Q: The target is a polymer-forming cytoskeletal family protein from Borreliaceae: MPVNIVDSYKWDCKLDSSLTFRGKLKFEGTLYLDSSFEGEISSKGGVLFIGKNSKVITNVVICDTLIVEGILKGNVNAASKVYLNSGCKIYGDVKTKKIFINDNIIFDGKCEMIKSNEIVDLFSFTVSQIKDTLQ

The starting binder is this nanobody, numbered sequentially along its chain: DVQLVESGGGLVQPGGSLRLSCAASGDIRRINDMGWYRQAPGKQRELVATIISKRFIYYADSVKGRFTISRDNAKNTVYLQMNSLRPEDTAVYYCNADTRYSSGSSLEYWGQGTLVTVSS

This is the structural model for those sequences.
């Protein structure tokens, strides 16, 4: 039931199975997740890409950079950057230094922005958008 | 330190094409992300395209399908191929690079900018 895919190995990886992975996932480097996952995901300095076919349910995702095309239910602590590609859905709060948001996304939560190397004045906003593909 | 040198800007008619180049030099081994921002008169600087961790690509929706970002790792150069240019693409285009250190800190570098004008 817990899925321990990579605890201590640095590697570039893709997870694209119809199976739901559960447990604690720690990674270094880059991880492309294109499957369902429930549990904890963490990486010191890593880049996580949540693909279009992913549904991730977590308390928090901890990484340096997060790229989302699929569905994420849970909070995000990304030390540097978050990229929200068109069609993604995020339900939870995002804490990061920079966030980039494309059109046609759902973001239902608060965004906490952290300024680098200064006394940090945090600001937050709530964004909720329903995908609307106009032709 | 890292130095970024852009080239390829200019004047072009609507529907035309331009290719921007940005060569990185200096302490380039720590460069993690490289990409392009643009700033039109009276507007905030916006992300156009970036290559993240040398492999993942992000495009702003406004340029998707028209612009292509690529990287020559041997030359540490990133390119932005801009096709089907529109007057609203007129802006100063800036190369941007981020580094990453093991402590989790990072430094951000900017080029001087290159002007792209799309006009009849």
């Amino acid at each position: 039931m817990p899925v321990n895919i990579v605890d201590s190995y640095k590697w570039d990886c893709k997870l694209d199975s119809s199976l739901t992975f559960r447990g604690k996932l720690k990674f270094e480097g880059t991880l492309y997740l294109d499957s369902s996952f429930e549990g904890e995901i963490s990486s010191k300095g890593g880049v996580l890409f949540i693909g279009k076919n992913s549904k991730v349910i977590t308390n928090v995702v901890i990484c340096d950079t997060l790229i989302v095309e699929g569905i994420l239910k849970g909070n995000v602590n990304a030390a540097s950057k978050v990229y929200l590609n068109s069609g993604c859905k995020i339900y939870g709060d995002v804490k990061t230094k920079k966030i980039f948001i494309n059109d046609n996304i759902i973001f239902d939560g608060k965004c906490e922005m952290i300024k680098s190397n200064e006394i940090v004045d945090l600001f937050s906003f709530t964004v909720s958008q329903i995908k609307d593909t106009l032709q | 330190d890292v130095q970024l040198v852009e080239s390829g800007g200019g004047l072009v008619q609507p529907g035309g094409s331009l290719r921007l180049s940005c060569a990185a030099s200096g302490d380039i081994r720590r460069i993690n992300d490289m990409g392009w921002y643009r700033q039109a008169p009276g507007k905030q600087r916006e992300l156009v395209a970036t290559i993240i961790s040398k492999r993942f690509i992000y495009y702003a929706d406004s340029v998707k399908g028209r612009f292509t970002i690529s990287r020559d790792n041997a030359k540490n150069t990133v390119y932005l191929q801009m096709n089907s240019l529109r007057p609203e693409d007129t802006a100063v285009y800036y190369c941007n690079a981020d580094t990453r250190y093991s402590s989790g800190s990072s430094l951000e570098y900017w080029g001087q900018g290159t002007l792209v004008t799309v006009s009849s």

A: Every structure and binding outcome here is computed, and none has been checked by experiment.

Q: Classify the predicted effect of the binder mutations R55K, Y58W and D98E on binding as increased, decreased or unchanged.

A: Increased, with a shifted pose. In CDR3, the longer E98 keeps the salt bridge to target K81 and also reaches target K98. In CDR2, W58 still lies against target Y83, F100 and N102, but hydrogen-bonds to N85 instead of N102. K55 retains the salt bridge to target D12 and adds contact with T30. Any of the three could contribute, and this variant becomes the incumbent.

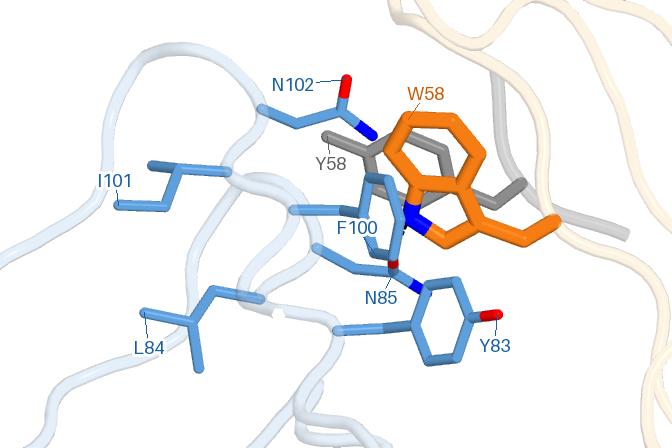
Y58W beside target Y83, N85, F100 and N102, with the old side chain gray, the new one orange and target residues blue. The close-ups each come from a single predicted structure, whose polar contacts are dashed; the discussion ignores those that don't recur across predictions.

Q: Does predicted binding get worse or better with I51Y and S103P?

A: Much better, most likely. CDR2 position 51 makes no lasting contact before or after. In CDR3, P103 rests against target K44 and G45, where serine had no stable partner. The pose moves, binder T50 loses its packing with target Y83, and the backbone of binder G104 gains hydrogen bonds to target D64 and S80. Proline may stiffen the loop in a useful shape, although Y51 could help indirectly. Both mutations are carried forward.

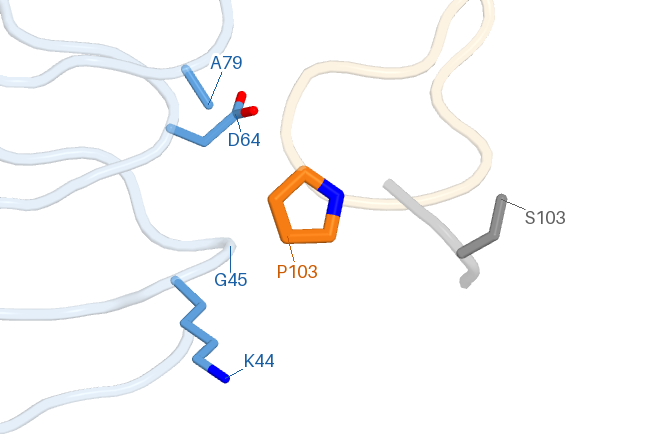
S103P near target K44, G45, D64 and A79, with the old binder laid onto the new pose.

Q: Is this binder improved by K55R, I57P and E108D?

A: It appears not; predicted binding worsens. R55 adds hydrogen bonds to target T30 and the K10 backbone, and the previously unengaged CDR2 position 57 now meets target I5 and Y9. In CDR3, the shorter D108 still pairs with target K98, but binder P103 loses target G45 and binder G104 loses its bond to target D64. Those losses may outweigh the gains.

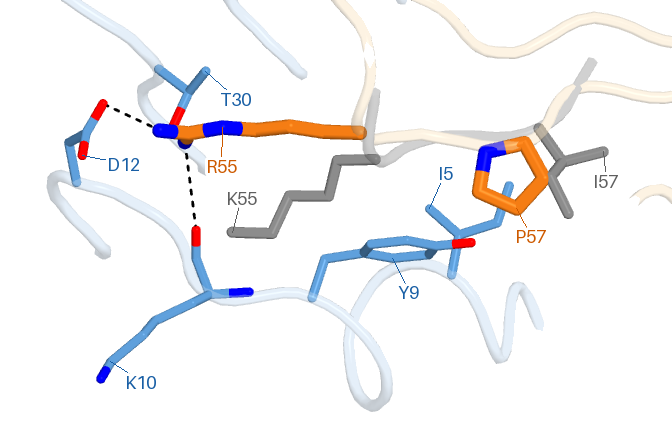
K55R and I57P with target I5, Y9, K10, D12 and T30.

Q: Is modelled binding gained or reduced with only K55R and I57P?

A: Neither; it's about unchanged, so the incumbent stays. R55 trades target D12 and T30 for a hydrogen bond to the K10 backbone, and P57 finds no regular partner. This points to E108D as the cost in the previous variant, perhaps because aspartate can reach the target lysine only by pulling on CDR3.

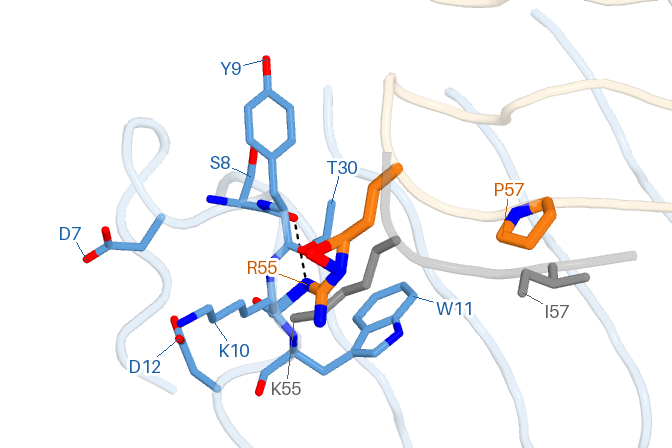
K55R and I57P near target Y9, K10, D12 and T30.

Q: Report the expected binding outcome of I57P and S105D relative to the incumbent.

A: Likely comparable, and neither is kept. Position 57 again stays off the target, while CDR3 position 105 only grazes target K97 as either serine or aspartate, so the new charge forms no salt bridge. Binder W58 loses contact with target N102 at no evident cost.

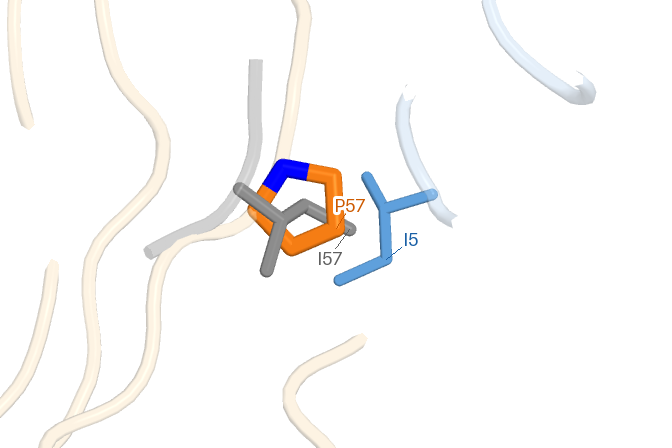
I57P near target I5, with the old binder laid onto the new pose.

Q: How would you classify the predicted effect of K55R, F56I and R100K on binding?

A: Essentially unchanged, leaving the incumbent in place. In CDR2, I56 keeps target I67 and picks up W11, but gives up the phenylalanine's contacts with T30, V47 and F49. R55 holds target D12 and engages Y9 and the K10 backbone. In CDR3, K100 preserves the salt bridge to target D64 without crowding the like-charged K81. Gains and losses may cancel.

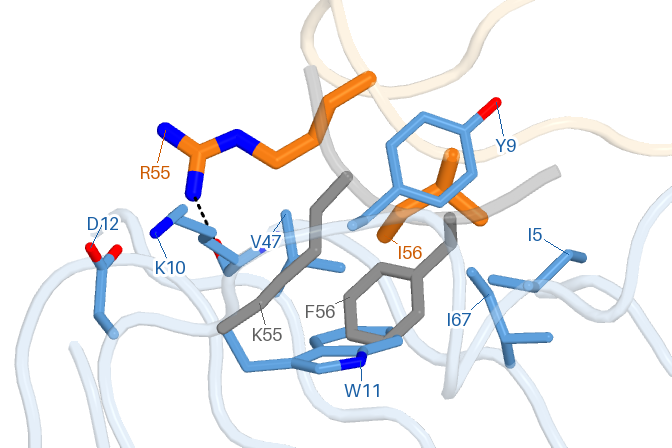
F56I and K55R among target Y9, K10, W11, D12, V47 and I67.

Q: Would binding be worse or better with S53A, K55R and F56I?

A: Better, by the prediction. I56 now nestles against target W11, F49 and I67, a hydrophobic patch suited to a branched nonpolar side chain. R55 leaves target D12 and T30 to lie against K10, while CDR2 position 53 skims target V47 as before. This differs from the previous variant in both S53A and the retained R100, so the credit cannot be assigned. All three mutations enter the incumbent.

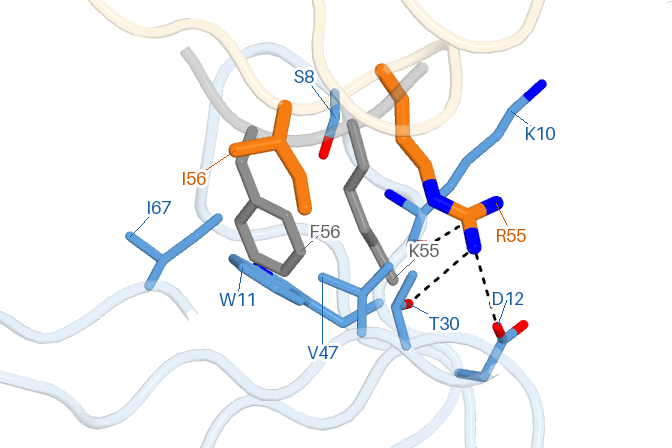
F56I and K55R with target K10, W11, D12, T30, V47 and I67.

Q: Do R55P and P103T improve the binder?

A: It appears not; predicted binding worsens sharply. P55 touches target W11 instead of K10, and T103 loses the proline's hold on target K44 and G45. The pose shifts, binder T50 returns to target Y83, and binder G104 loses its bonds to target D64 and S80. This largely reverses what accompanied S103P, suggesting that P103 organizes the loop, though P55 may also hurt.

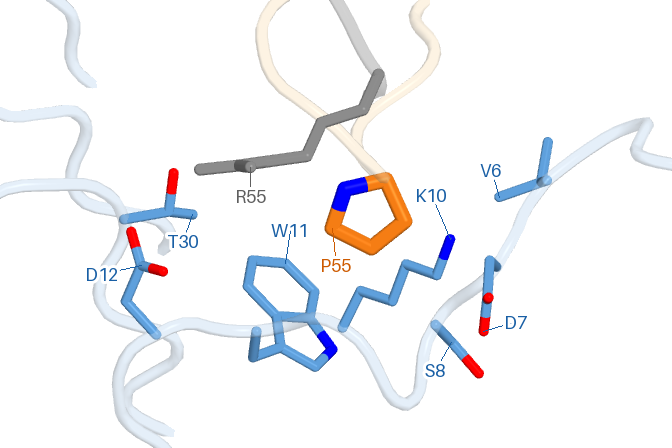
R55P near target S8, K10, W11 and D12.

Q: Is computed binding gained or reduced with D33L, I52P and R55K?

A: Greatly reduced, and no reliable complex emerges. In CDR1, leucine cannot replace the salt bridge from D33 to target K81. In CDR2, I52 lay against target I67 and Y83, and proline could disturb both that fit and the backbone. Lysine worked at 55 earlier, making the other two the likelier causes.

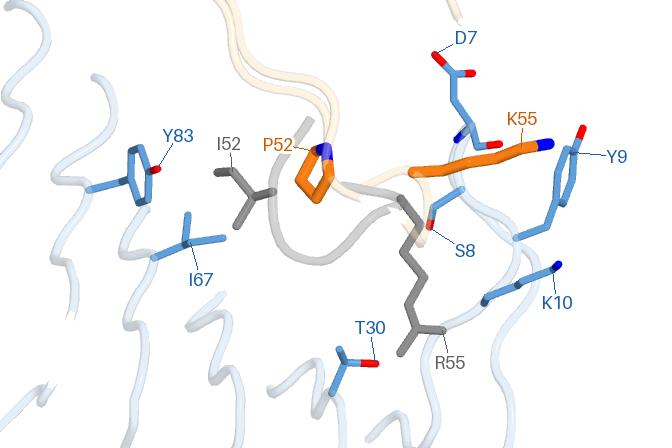
R55K and I52P laid onto the earlier design's pose, near target K10, T30, I67 and Y83.

Q: What binding outcome is expected from W58D, P103L and G104A against the incumbent?

A: Likely severely impaired, with no dependable placement on the target. D58 puts a small charged group where tryptophan covered target Y83 and bonded to N85. The other two mutations alter the turn that rests on target K44 and G45 and hydrogen-bonds to D64, S80 and K97. Either site could account for the drop.

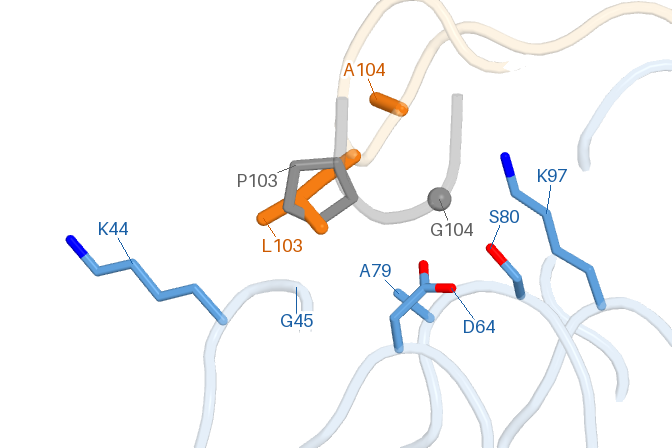
P103L and G104A laid onto the earlier design's pose, beside target K44, G45, D64, S80 and K97.

Q: Classify the predicted effect on binding of D33G, Y59H and S105G.

A: Strongly decreased, and the pose is uncertain. G33 removes the charge facing target K81. CDR2 residue Y59 bonded to target N102 through its backbone, which histidine could also do, and S105 was marginal. The lost salt bridge is the simplest explanation, although added glycines might also loosen the loops.

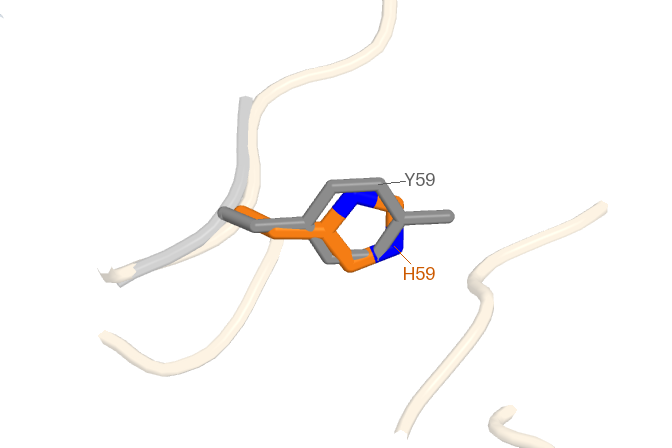
Y59H laid onto the earlier design's pose, with no target residue close enough to draw.

Q: Does binding get worse or better in the model with I52D and E98L?

A: Far worse, most likely, with no convincing docked arrangement. D52 brings charge to a nonpolar contact with target I67 and Y83, while L98 removes the acid that bridged target K81 and K98. Both look chemically mismatched, and their effects cannot be separated.

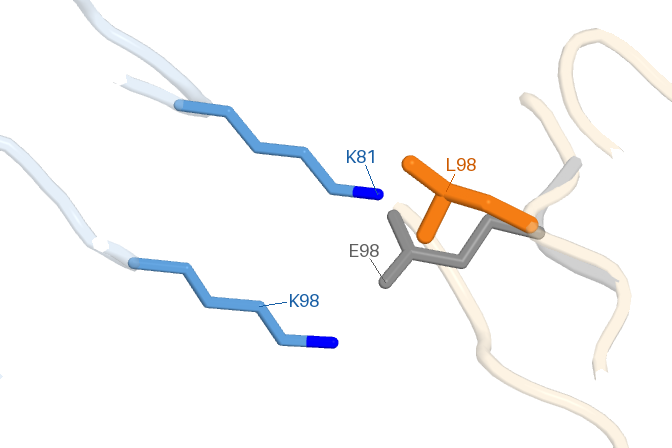
E98L laid onto the earlier design's pose, facing target K81 and K98.

Q: Is the binder improved by R55K and S105T?

A: It appears not; predicted binding hardly changes, and the incumbent remains. K55 recovers target D12 and T30 and bonds to the K10 backbone, while T105 brushes target K97 as serine did. The regained salt bridge brings no clear benefit, so position 55 seems to accept either lysine or arginine.

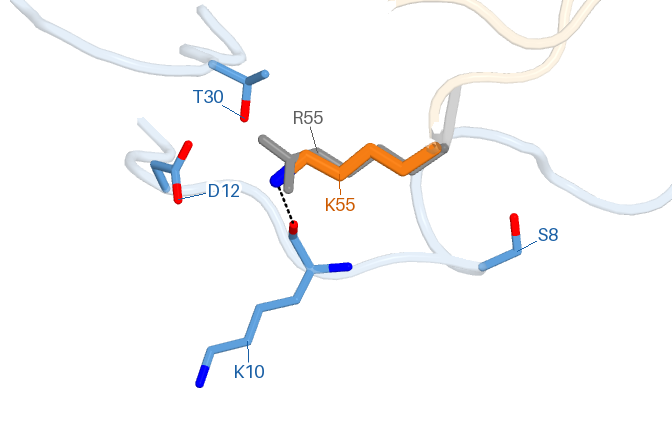
R55K with target S8, K10, D12 and T30.

Q: Is predicted binding gained or reduced with G104I and S105A?

A: Heavily reduced. I104 loses the glycine's backbone bonds to target D64, S80 and K97, and A105 drifts from K97. The pose moves and binder P103 leaves target G45. Since position 105 has tolerated other residues, G104I is the likelier cause: a branched side chain may not fit a close turn that glycine can adopt.

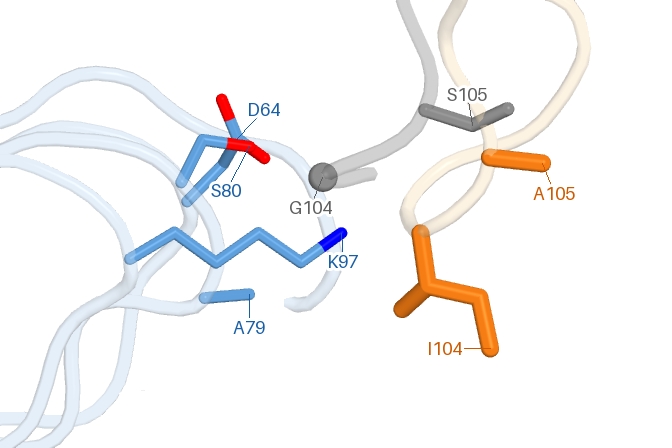
G104I and S105A near target D64, A79, S80 and K97.

Q: Report the expected binding outcome of T50F, I56F and R100H.

A: Likely much impaired relative to the incumbent. H100 gives up the salt bridge to target D64, plausibly because histidine is shorter and mostly neutral. In CDR2, the bulky F50 only skirts target K81 and Y83. The pose shifts, bringing binder L47 onto target Y83 and breaking the bond from binder G104 to target S80. F56 resumes the contacts it made in earlier incumbents, so suspicion falls on the other two.

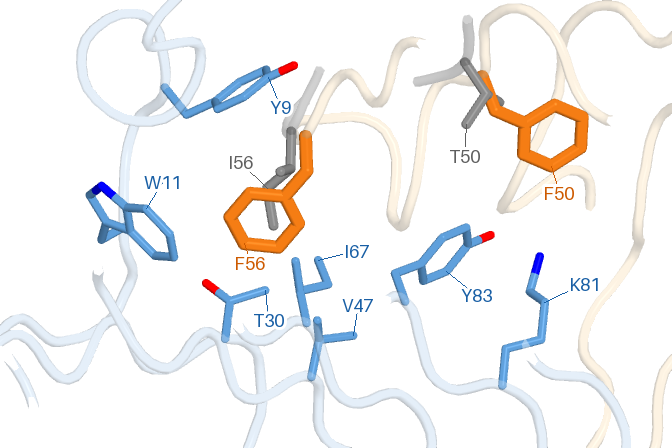
I56F and T50F among target W11, T30, V47, I67, K81 and Y83.

Q: Classify the computed change in binding with I57L, G104S and E108K.

A: Markedly decreased, with no trustworthy pose. K108 turns a salt bridge with target K98 into a likely repulsion, and S104 adds a side chain to the turn that bonded to target D64, S80 and K97. Position 57 had no stable contact to lose, so the CDR3 mutations probably matter more.

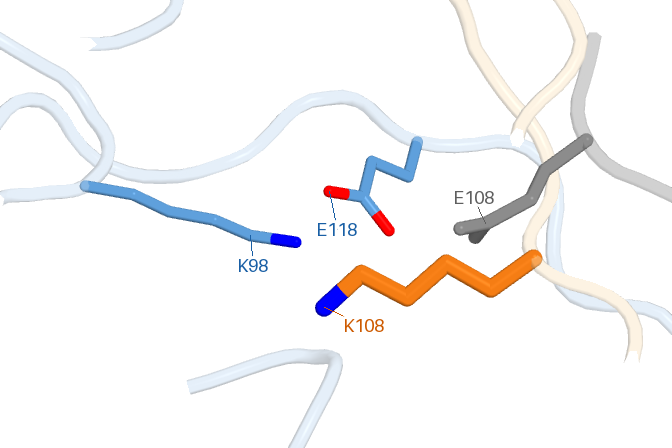
E108K near target K98 and E118.

Q: Is binding likely worse or better with R55H, E98Q and S105F?

A: Much worse, the prediction suggests, and the binder finds no settled position. Q98 is similar in size to glutamate but lacks the charge that paired with target K81 and K98. H55 replaces the arginine lying against target K10, and F105 adds bulk beside the turn. Lost charge is a plausible cause, but no variant isolates it.

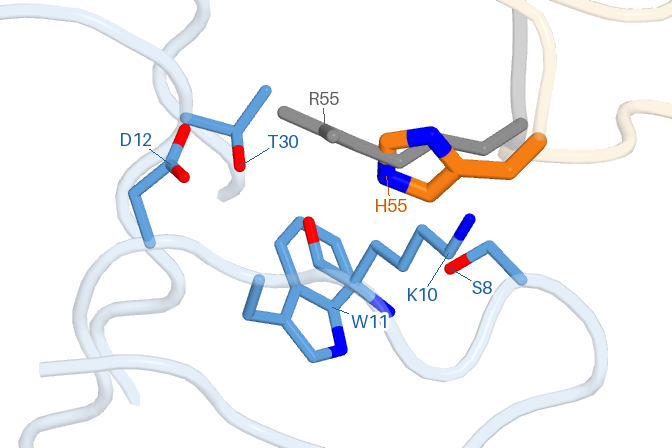
R55H laid onto the earlier design's pose, near target S8, K10, W11 and D12.

Q: Which design is best overall?

A: The one carrying I51Y, S53A, K55R's return to the original arginine, F56I, Y58W, D98E and S103P. It is predicted to bind far better than the start, with a confidently modelled interface.

Its sequence is: DVQLVESGGGLVQPGGSLRLSCAASGDIRRINDMGWYRQAPGKQRELVATYIAKRIIWYADSVKGRFTISRDNAKNTVYLQMNSLRPEDTAVYYCNAETRYSPGSSLEYWGQGTLVTVSS

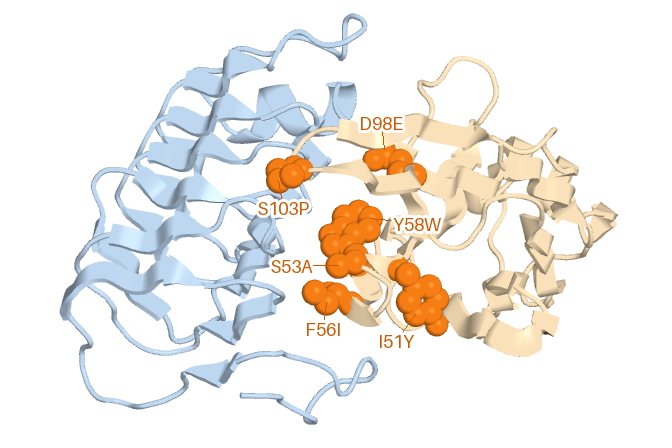
The whole final complex, with the target pale blue, the binder pale orange and side chains that differ from the start as orange spheres.

Q: What does this target want from a binder?

A: The predictions favor acids facing its lysines: binder D33 and E98 at target K81, and binder E98 and E108 at target K98. Binder position 100 suits arginine, or possibly lysine, opposite target D64. In CDR3, binder P103 and G104 appear to form a turn that rests on target K44 and G45 and offers its backbone to D64, S80 and K97.

They also favor nonpolar cover for the target's strands: binder I52 and I56 around target I67, W58 on target Y83, and framework Y37 and L47 on target F100. Binder Y59 and D61 add hydrogen bonds to target N102. Binder positions 55, 57 and 105 tolerate some variation.

Although the evidence comes mostly from combined mutations, the predictions argue against neutralizing or reversing those acids, shortening binder E108, placing charge at binder 52 or 58, and replacing either residue of the proline–glycine turn.